The target is a DUF7793 domain-containing protein from the bacterial family Flavobacteriaceae. The site is mostly helical, with a hydrophobic patch that lies beside an arginine and next to a short stretch of strand. The binder is a nanobody (VHH), and residues are numbered sequentially along each chain, not by an antibody scheme.

Target sequence: MDYDYENKYAGYKLRDRILYITFKKSLNITYDVARKLVQDRLRFQSFSNFDVICDISDVKSIQSEARTYLSTYGSNLLANVALVSTNATVYTMALFYIRINNPKAPTRLFKSINEAIDYIKSIKKL

Starting nanobody: QWQLVESGGGLVQAGGSLRLSCTASGFTFSIEIMGWYRQTAGNEREWVALINSGRIKIYADSVKGRFTISRDNAKNTVYLQMNSLKPEDTAVYYCTADRRTGRYGGYDQYWGQGTPVTVSS

A model of the two together, with the target as the first chain:
């Protein structure tokens, strides 16, 4: 993996003004994990606003409190969010997240990274 | 024209059970997620349980262990078995269905008219 920054839970890469985030294998997202992910993301972004492609394929679980945090305060400085999962169970968890928590940043879900890239390109400023 | 028709609501004593049903008809497309929300007077709708076409399920903490969601994909019908009912479960229960729109990950959300459930002490 070729990341610009990495912590225990995720890798972060900035390319062409898109923030790429990849969660690590078998990650259980508790409230404390969600806070660390967001704190490191904000620092990595240098407090600038970005569109995000987030590969969540390897996430194992997410706490209700973590979903609430990510959908509200954890969405700061996210313009548009594309979530990607090749794992069917994780895909469904992400649909539930979007449906239940209505994330503050506009959020869409894709089965492949290429679809997510196409989406972000389609909405970028002309 | 599409419809979501709920049934099975009513009045029941605390500790009792009810089974809600909801049938989706008139949809010309597959339905990805079905489920149930509920609303008490003066409050926003809150989610209760959701189920996908592959039968993966999620429950609100307040109903876990007491409610069971199930789905018959051939009939486009979702069920909510509500056991050990409490007065706090009193609400209007709404059936919901989601379909995926286009290639860009959007979903249309559809709602039933609601079925009242009253749990008396």
């Amino acid at each position: 993996m070729d990341y610009d920054y990495e912590n225990k839970y995720a890798g972060y890469k900035l390319r062409d003004r898109i923030l790429y985030i990849t969660f690590k294998k078998s990650l259980n997202i508790t409230y404390d994990v969600a806070r660390k992910l967001v704190q490191d993301r904000l620092r990595f972004q240098s407090f600038s606003n970005f569109d995000v492609i987030c590969d969540i394929s390897d996430v194992k679980s997410i706490q209700s409190e973590a979903r609430t945090y990510l959908s509200t305060y954890g969405s700061n400085l996210l313009a548009n969010v594309a979530l990607v999962s090749t794992n069917a169970t994780v895909y469904t968890m992400a649909l539930f997240y979007i449906r239940i928590n209505n994330p503050k940043a506009p959020t869409r879900l894709f089965k492949s990274i290429n679809e997510a890239i196409d989406y972000i390109k389609s909405i970028k400023k002309l | 024209q599409w419809q979501l028709v709920e049934s099975g609501g009513g009045l029941v004593q605390a500790g009792g059970s009810l089974r809600l049903s909801c049938t989706a008809s008139g949809f010309t497309f597959s339905i990805e997620i079905m489920g149930w929300y509920r609303q008490t007077a003066g409050n926003e709708r809150e989610w209760v349980a959701l189920i996908n076409s592959g039968r993966i399920k999620i429950y609100a903490d307040s109903v876990k262990g007491r409610f069971t969601i199930s789905r018959d994909n051939a009939k486009n019908t979702v069920y909510l078995q509500m056991n050990s009912l409490k007065p706090e479960d009193t609400a209007v229960y709404y059936c919901t269905a989601d379909r995926r729109t286009g290639r860009y990950g959007g979903y249309d959300q559809y709602w039933g008219q609601g079925t009242p459930v009253t749990v008396s002490s």

All structures here are models, so every effect on binding is a prediction rather than a measurement.

## Variant 1: L50->M

L50->M, in CDR2, is strongly disfavored by the calculation. The leucine rests against target F96, R99 and I100, whereas the methionine variant cannot be placed reliably on the target. A longer side chain may not fit among its present neighbours, and the starting design remains the running best.

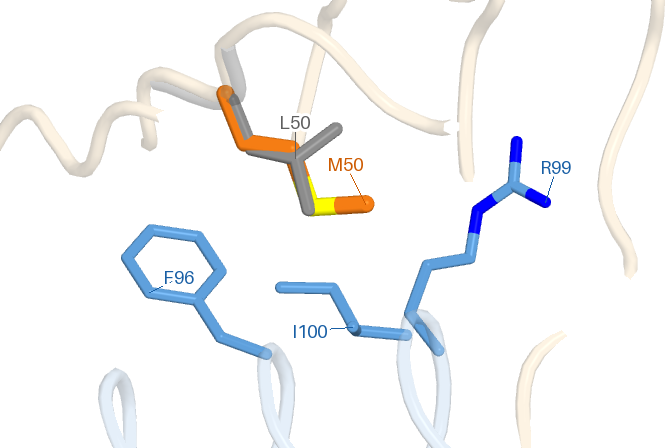
L50->M laid onto the earlier pose, with the old side chain gray, the new one orange and target F96, R99 and I100 blue. Only one of the repeated predictions is pictured each time, with dashes for its possible hydrogen bonds; a bond that most other predictions lack is treated as absent in the text.

## Variant 2: R100->M

In CDR3, R100->M is predicted to be tolerated, without gain, and is not kept. The arginine hydrogen-bonds to target Y91 but sits near the positive charge of target K111. Methionine only grazes target Y91 and L95, so the lost bond and the relieved repulsion may cancel.

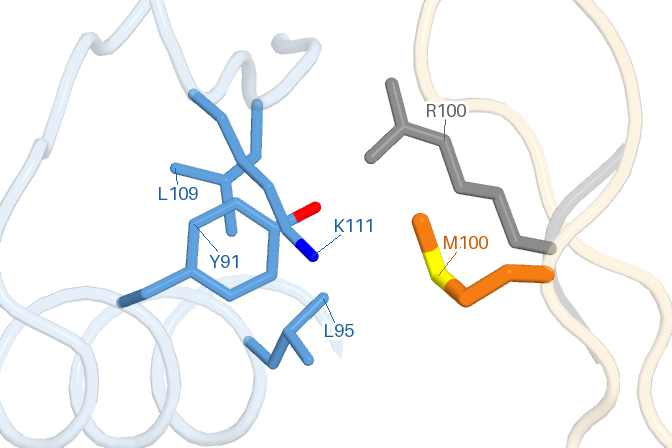
R100->M beside target Y91, L95, L109 and K111.

## Variant 3: Y104->N

The modelled interface deteriorates sharply with Y104->N. This CDR3 tyrosine lies against target F110 and Y119, and its backbone hydrogen-bonds to target R108. Asparagine gives no dependable complex. Since it could offer the same backbone bond, the missing aromatic ring is the likelier cause.

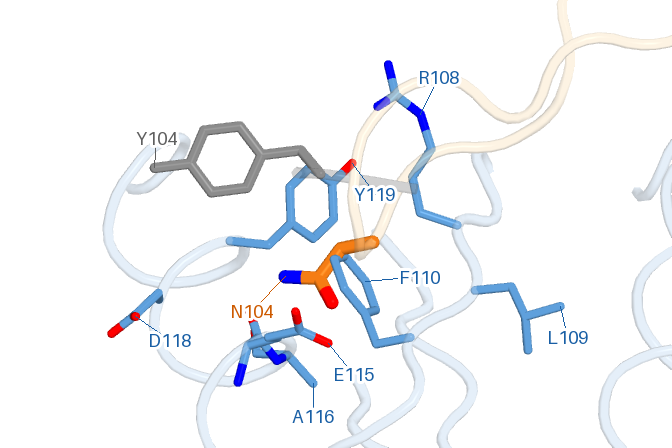
Y104->N laid onto the earlier pose, near target R108, F110 and Y119.

## Variant 4: G105->S

G105->S, in CDR3, is predicted to be severely damaging. The glycine only brushes target R108 and L109, yet with serine the model finds no convincing binding mode. Such light contacts do not explain the loss.

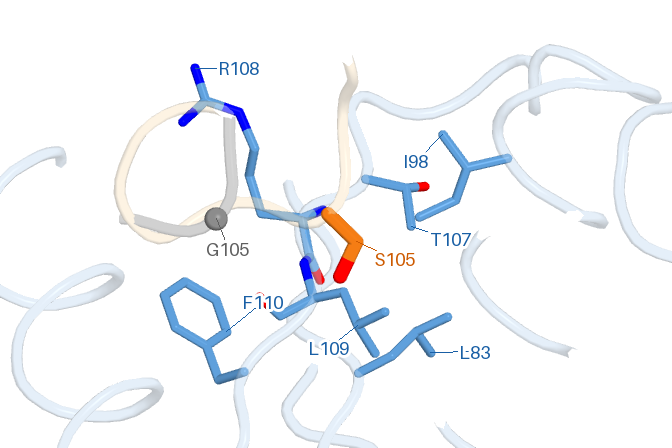
G105->S laid onto the earlier pose, near target T107, R108, L109 and F110.

## Variant 5: L50->M and N52->S

Together, L50->M and N52->S are favored by the calculation, and this CDR2 pair enters the running best. M50 covers target F96, R99 and I100, as leucine did. S52 gives up the asparagine's hydrogen bond and packing with target T92, touching T92 and F96 only lightly, and binder Y37 stops packing against target R99.

L50->M alone was strongly disfavored, so its effect depends on position 52, where the smaller serine may make room. N52->S is not tested alone.

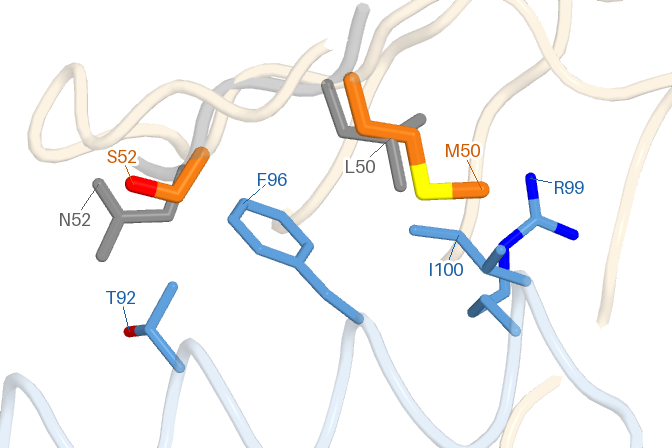
L50->M and N52->S with target T92, F96, R99 and I100.

## Variant 6: E32->F

Against the new running best, the calculation heavily disfavors E32->F in CDR1. The glutamate makes only glancing contact with target Y91 and L95. Phenylalanine might seem suited to those hydrophobic neighbours, but no reliable pose emerges, perhaps because the ring is too bulky for this edge of the site.

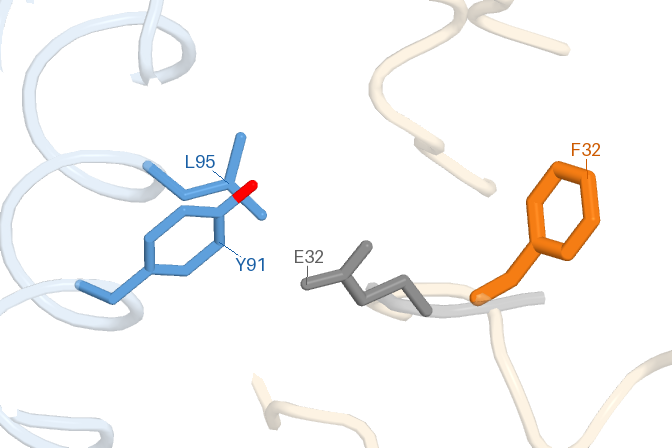
E32->F laid onto the earlier pose, beside target Y91 and L95.

## Variant 7: G106->R

With G106->R in CDR3, the modelled interface deteriorates badly. The glycine just reaches target R108, and the arginine variant has no trustworthy placement. A large cation may be repelled by that target arginine, or the loop may need glycine's flexibility here.

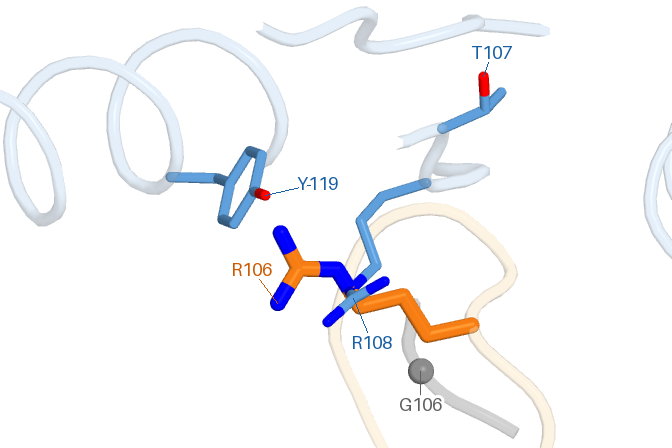
G106->R laid onto the earlier pose, near target T107, R108 and Y119.

## Variant 8: R103->Q

R103->Q leaves the prediction essentially unchanged and is not carried forward. The CDR3 arginine forms a salt bridge with target D118, while glutamine holds no lasting contact. The bridge apparently adds little, as is common when water competes for both charges.

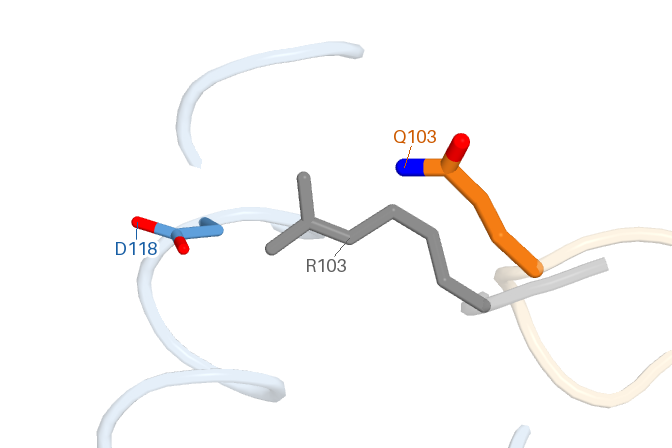
R103->Q and target D118.

## Variant 9: T96->E

T96->E, at the base of CDR3, is predicted to be highly damaging. In the running best, the threonine has no stable target contact, yet glutamate leaves the complex without a credible pose. Lost contacts cannot account for this, though a longer, charged side chain might disturb the loop's footing.

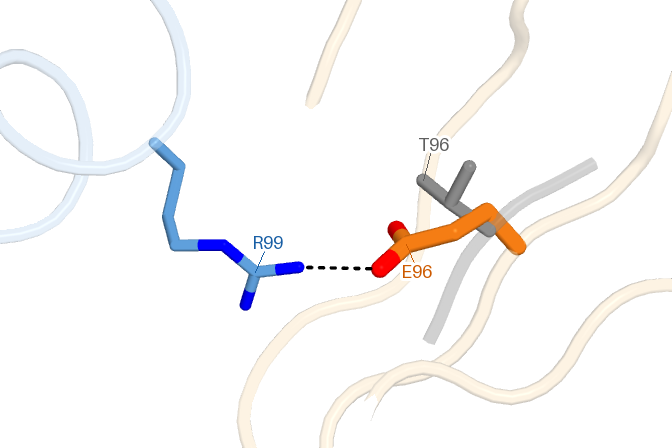
T96->E and target R99.

## Variant 10: S52->K

The calculation strongly disfavors S52->K. Serine sits lightly against target T92 and F96, and with lysine the nanobody no longer docks convincingly. This fits the idea that position 52 has little room, and a charge beside the target's phenylalanine could add to the cost.

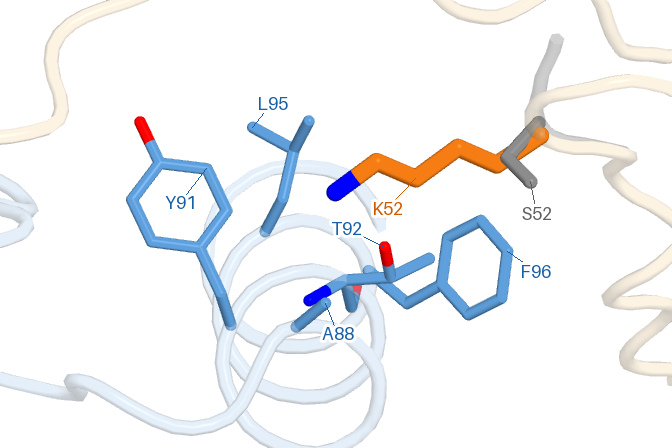
S52->K laid onto the earlier pose, near target T92, L95 and F96.

## Variant 11: R100->Y

R100->Y is predicted to be advantageous and joins the running best. The arginine's hydrogen bond to target Y91 gives way to packing against target L95 and L109, plus a hydrogen bond to the backbone of that L109. Methionine brought no gain here, which suggests that removing the charge is not enough. Tyrosine offers both a broad ring and a polar tip.

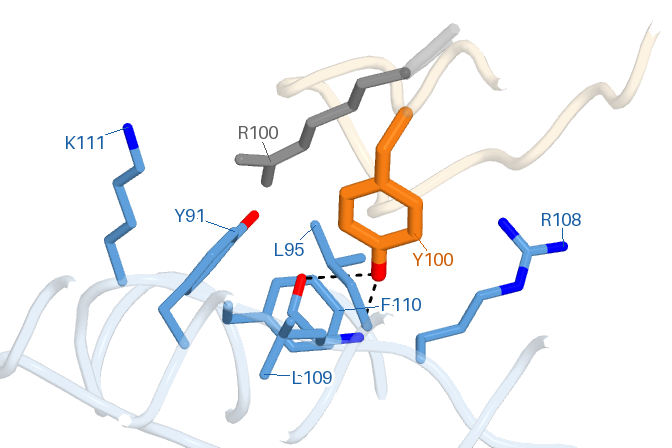
R100->Y among target Y91, L95, L109 and K111.

## Variant 12: Q109->R

The modelled interface improves greatly with Q109->R in CDR3, making this the running best. Glutamine packs against target R99 and hydrogen-bonds to it, whereas arginine bonds to its backbone, despite bringing two positive charges close. Elsewhere, binder Y104 gains packing against target S122, and binder Y107 gains a hydrogen bond to the backbone of target T107. Better seating of the whole loop may outweigh the repulsion.

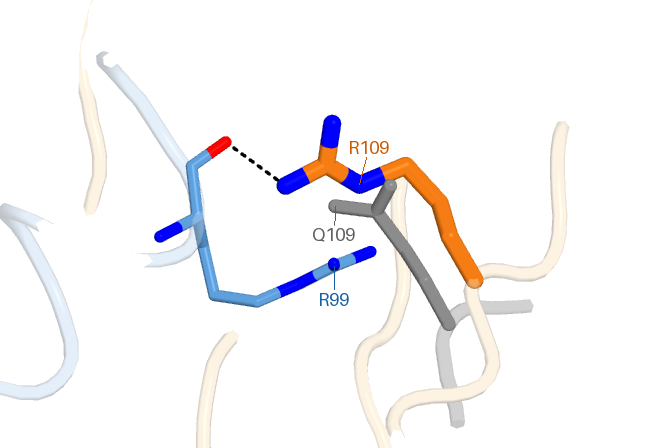
Q109->R beside target R99.

## Variant 13: D98->W

D98->W, in CDR3, is disfavored by the calculation. The aspartate's salt bridge with target R99 becomes a packing contact. Binder Y104 gains a backbone hydrogen bond to target R108, but binder Y100 loses its hold on target L95 and L109. A bulky ring seems a poor replacement for a countercharge, especially with binder R109 nearby.

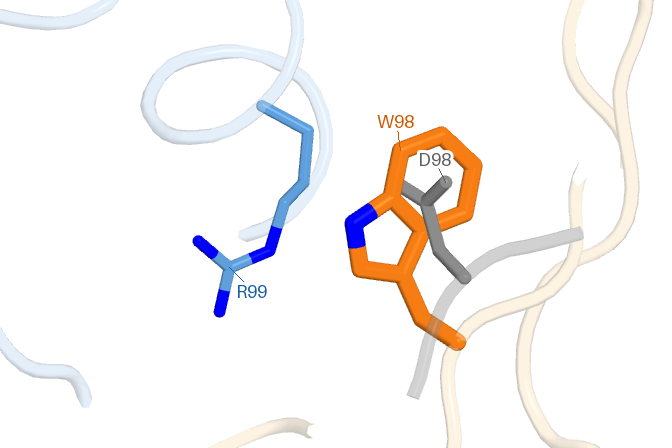
D98->W beside target R99.

## Variant 14: G105->Q

G105->Q is predicted to be tolerated, leaving the running best as it is. The glycine by now makes a backbone hydrogen bond to target R108, which glutamine merely skims. Binder Y100 also loses its contacts with target L95 and L109. The contacts do not show why these losses cost so little.

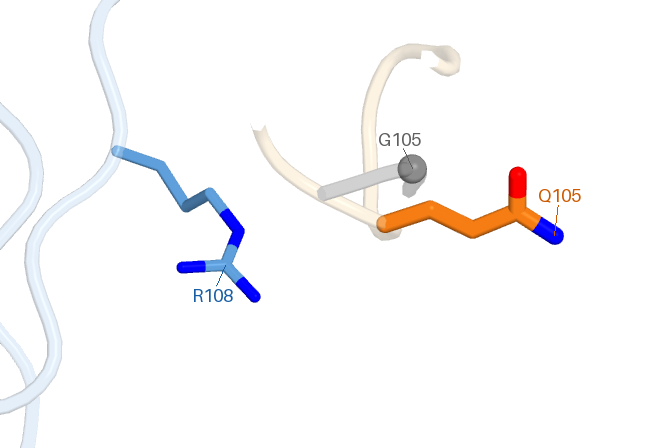
G105->Q beside target R108.

## Variant 15: D98->W and Y100->I

Combining D98->W with Y100->I is predicted to be damaging. Tryptophan again trades the salt bridge with target R99 for packing, and isoleucine keeps none of the tyrosine's contacts. Binder G105 and Y107 lose their hydrogen bonds to the target strand, and Y107 leaves target I98, although binder Y104 gains packing with target F110. Since D98->W is disfavored alone, the isoleucine's share is unclear.

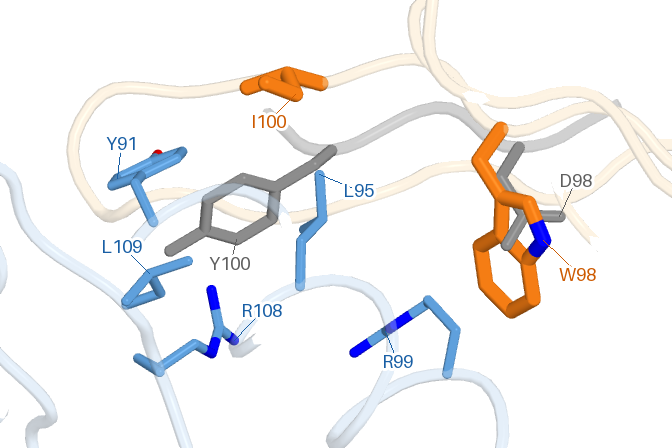
D98->W and Y100->I with target Y91, L95, R99 and L109.

## Variant 16: S52->W

S52->W makes the modelled interface deteriorate steeply. Where serine lightly met target T92 and F96, tryptophan yields no reliable complex. Lysine and tryptophan differ in chemistry but are both large, so size is the simplest explanation for their shared outcome.

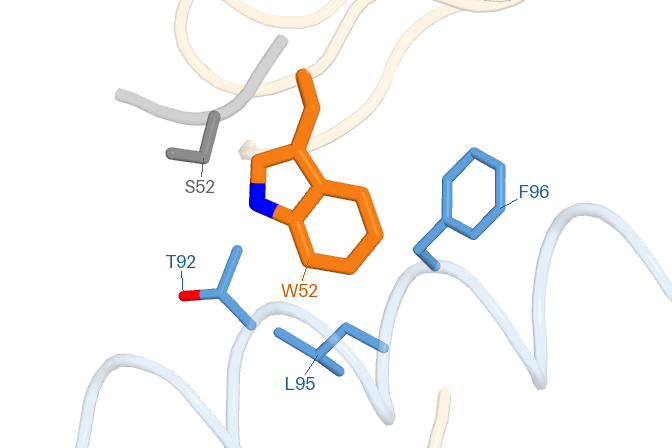
S52->W laid onto the earlier pose, near target T92, L95 and F96.

## Variant 17: G105->D

The calculation is indifferent to G105->D, which is not kept. Aspartate loses the glycine's backbone bond to target R108 and forms no salt bridge in return. Binder Y100 lets go of target L95 and L109, while binder Y104 gains packing with target F110. With two larger residues tolerated, serine's earlier result may reflect the starting background more than any need for glycine.

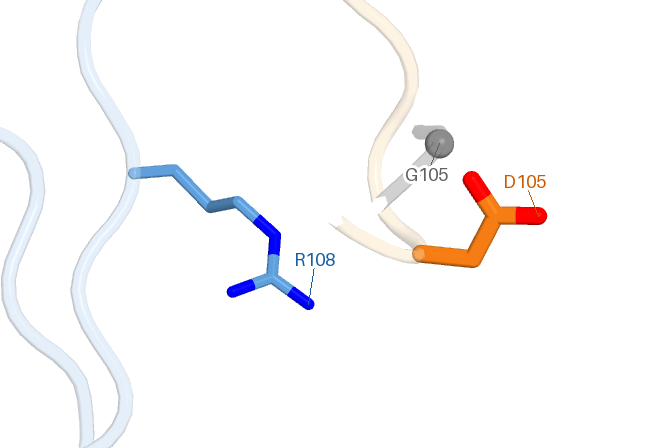
G105->D beside target R108.

## Variant 18: Y100->W and R109->D

The pair Y100->W and R109->D is disfavored by the calculation. Tryptophan lies against target L95 and I98 but lacks the tyrosine's contacts with target L109. Aspartate replaces the arginine's bond to the backbone of target R99 with packing and a salt bridge, and binder Y37 and D98 gain contacts with that same residue.

However, binder G105 and Y107 lose their hydrogen bonds to the target strand, and Y107 leaves target L95. Better charge pairing apparently does not make up for these losses, though neither substitution can be blamed alone.

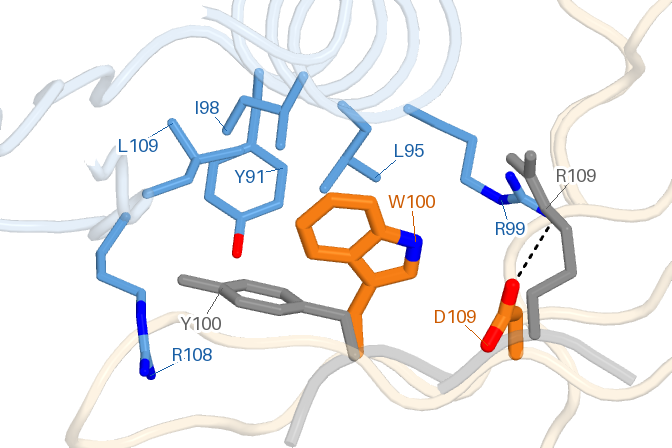
Y100->W and R109->D with target L95, I98, R99 and L109.

## What the target wants from a binder

The best design overall is variant 12, which carries L50->M, N52->S, R100->Y and Q109->R. It has a confidently modelled interface and is strongly favored over the start.

Final nanobody: QWQLVESGGGLVQAGGSLRLSCTASGFTFSIEIMGWYRQTAGNEREWVAMISSGRIKIYADSVKGRFTISRDNAKNTVYLQMNSLKPEDTAVYYCTADRYTGRYGGYDRYWGQGTPVTVSS

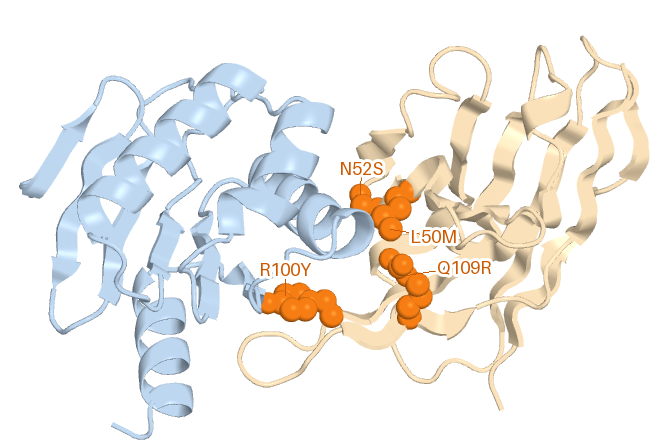
The final complex, with the target pale blue, the binder pale orange and the side chains that differ from the start as orange spheres.

The predictions favor hydrophobic cover for target L95, F96 and I100, supplied by binder I33, W47, M50, I56 and I58. Methionine at 50 is favored only alongside the small serine at 52.

In CDR3, they favor aspartate at 98 to pair with target R99, and arginine at 109 to reach that residue's backbone. Tyrosines at binder positions 100 and 107 combine packing against the target helix with hydrogen bonds to the strand backbone, while an aromatic ring at 104 meets target Y119. Binder positions 103 and 105 appear more permissive, although serine at 105 is strongly disfavored in the starting design.

The calculation argues against large residues at binder position 52, phenylalanine at 32, glutamate at 96, tryptophan at 98, asparagine at 104 and arginine at 106. Several of these positions hardly touch the target, so a residue with few contacts is not necessarily free to change.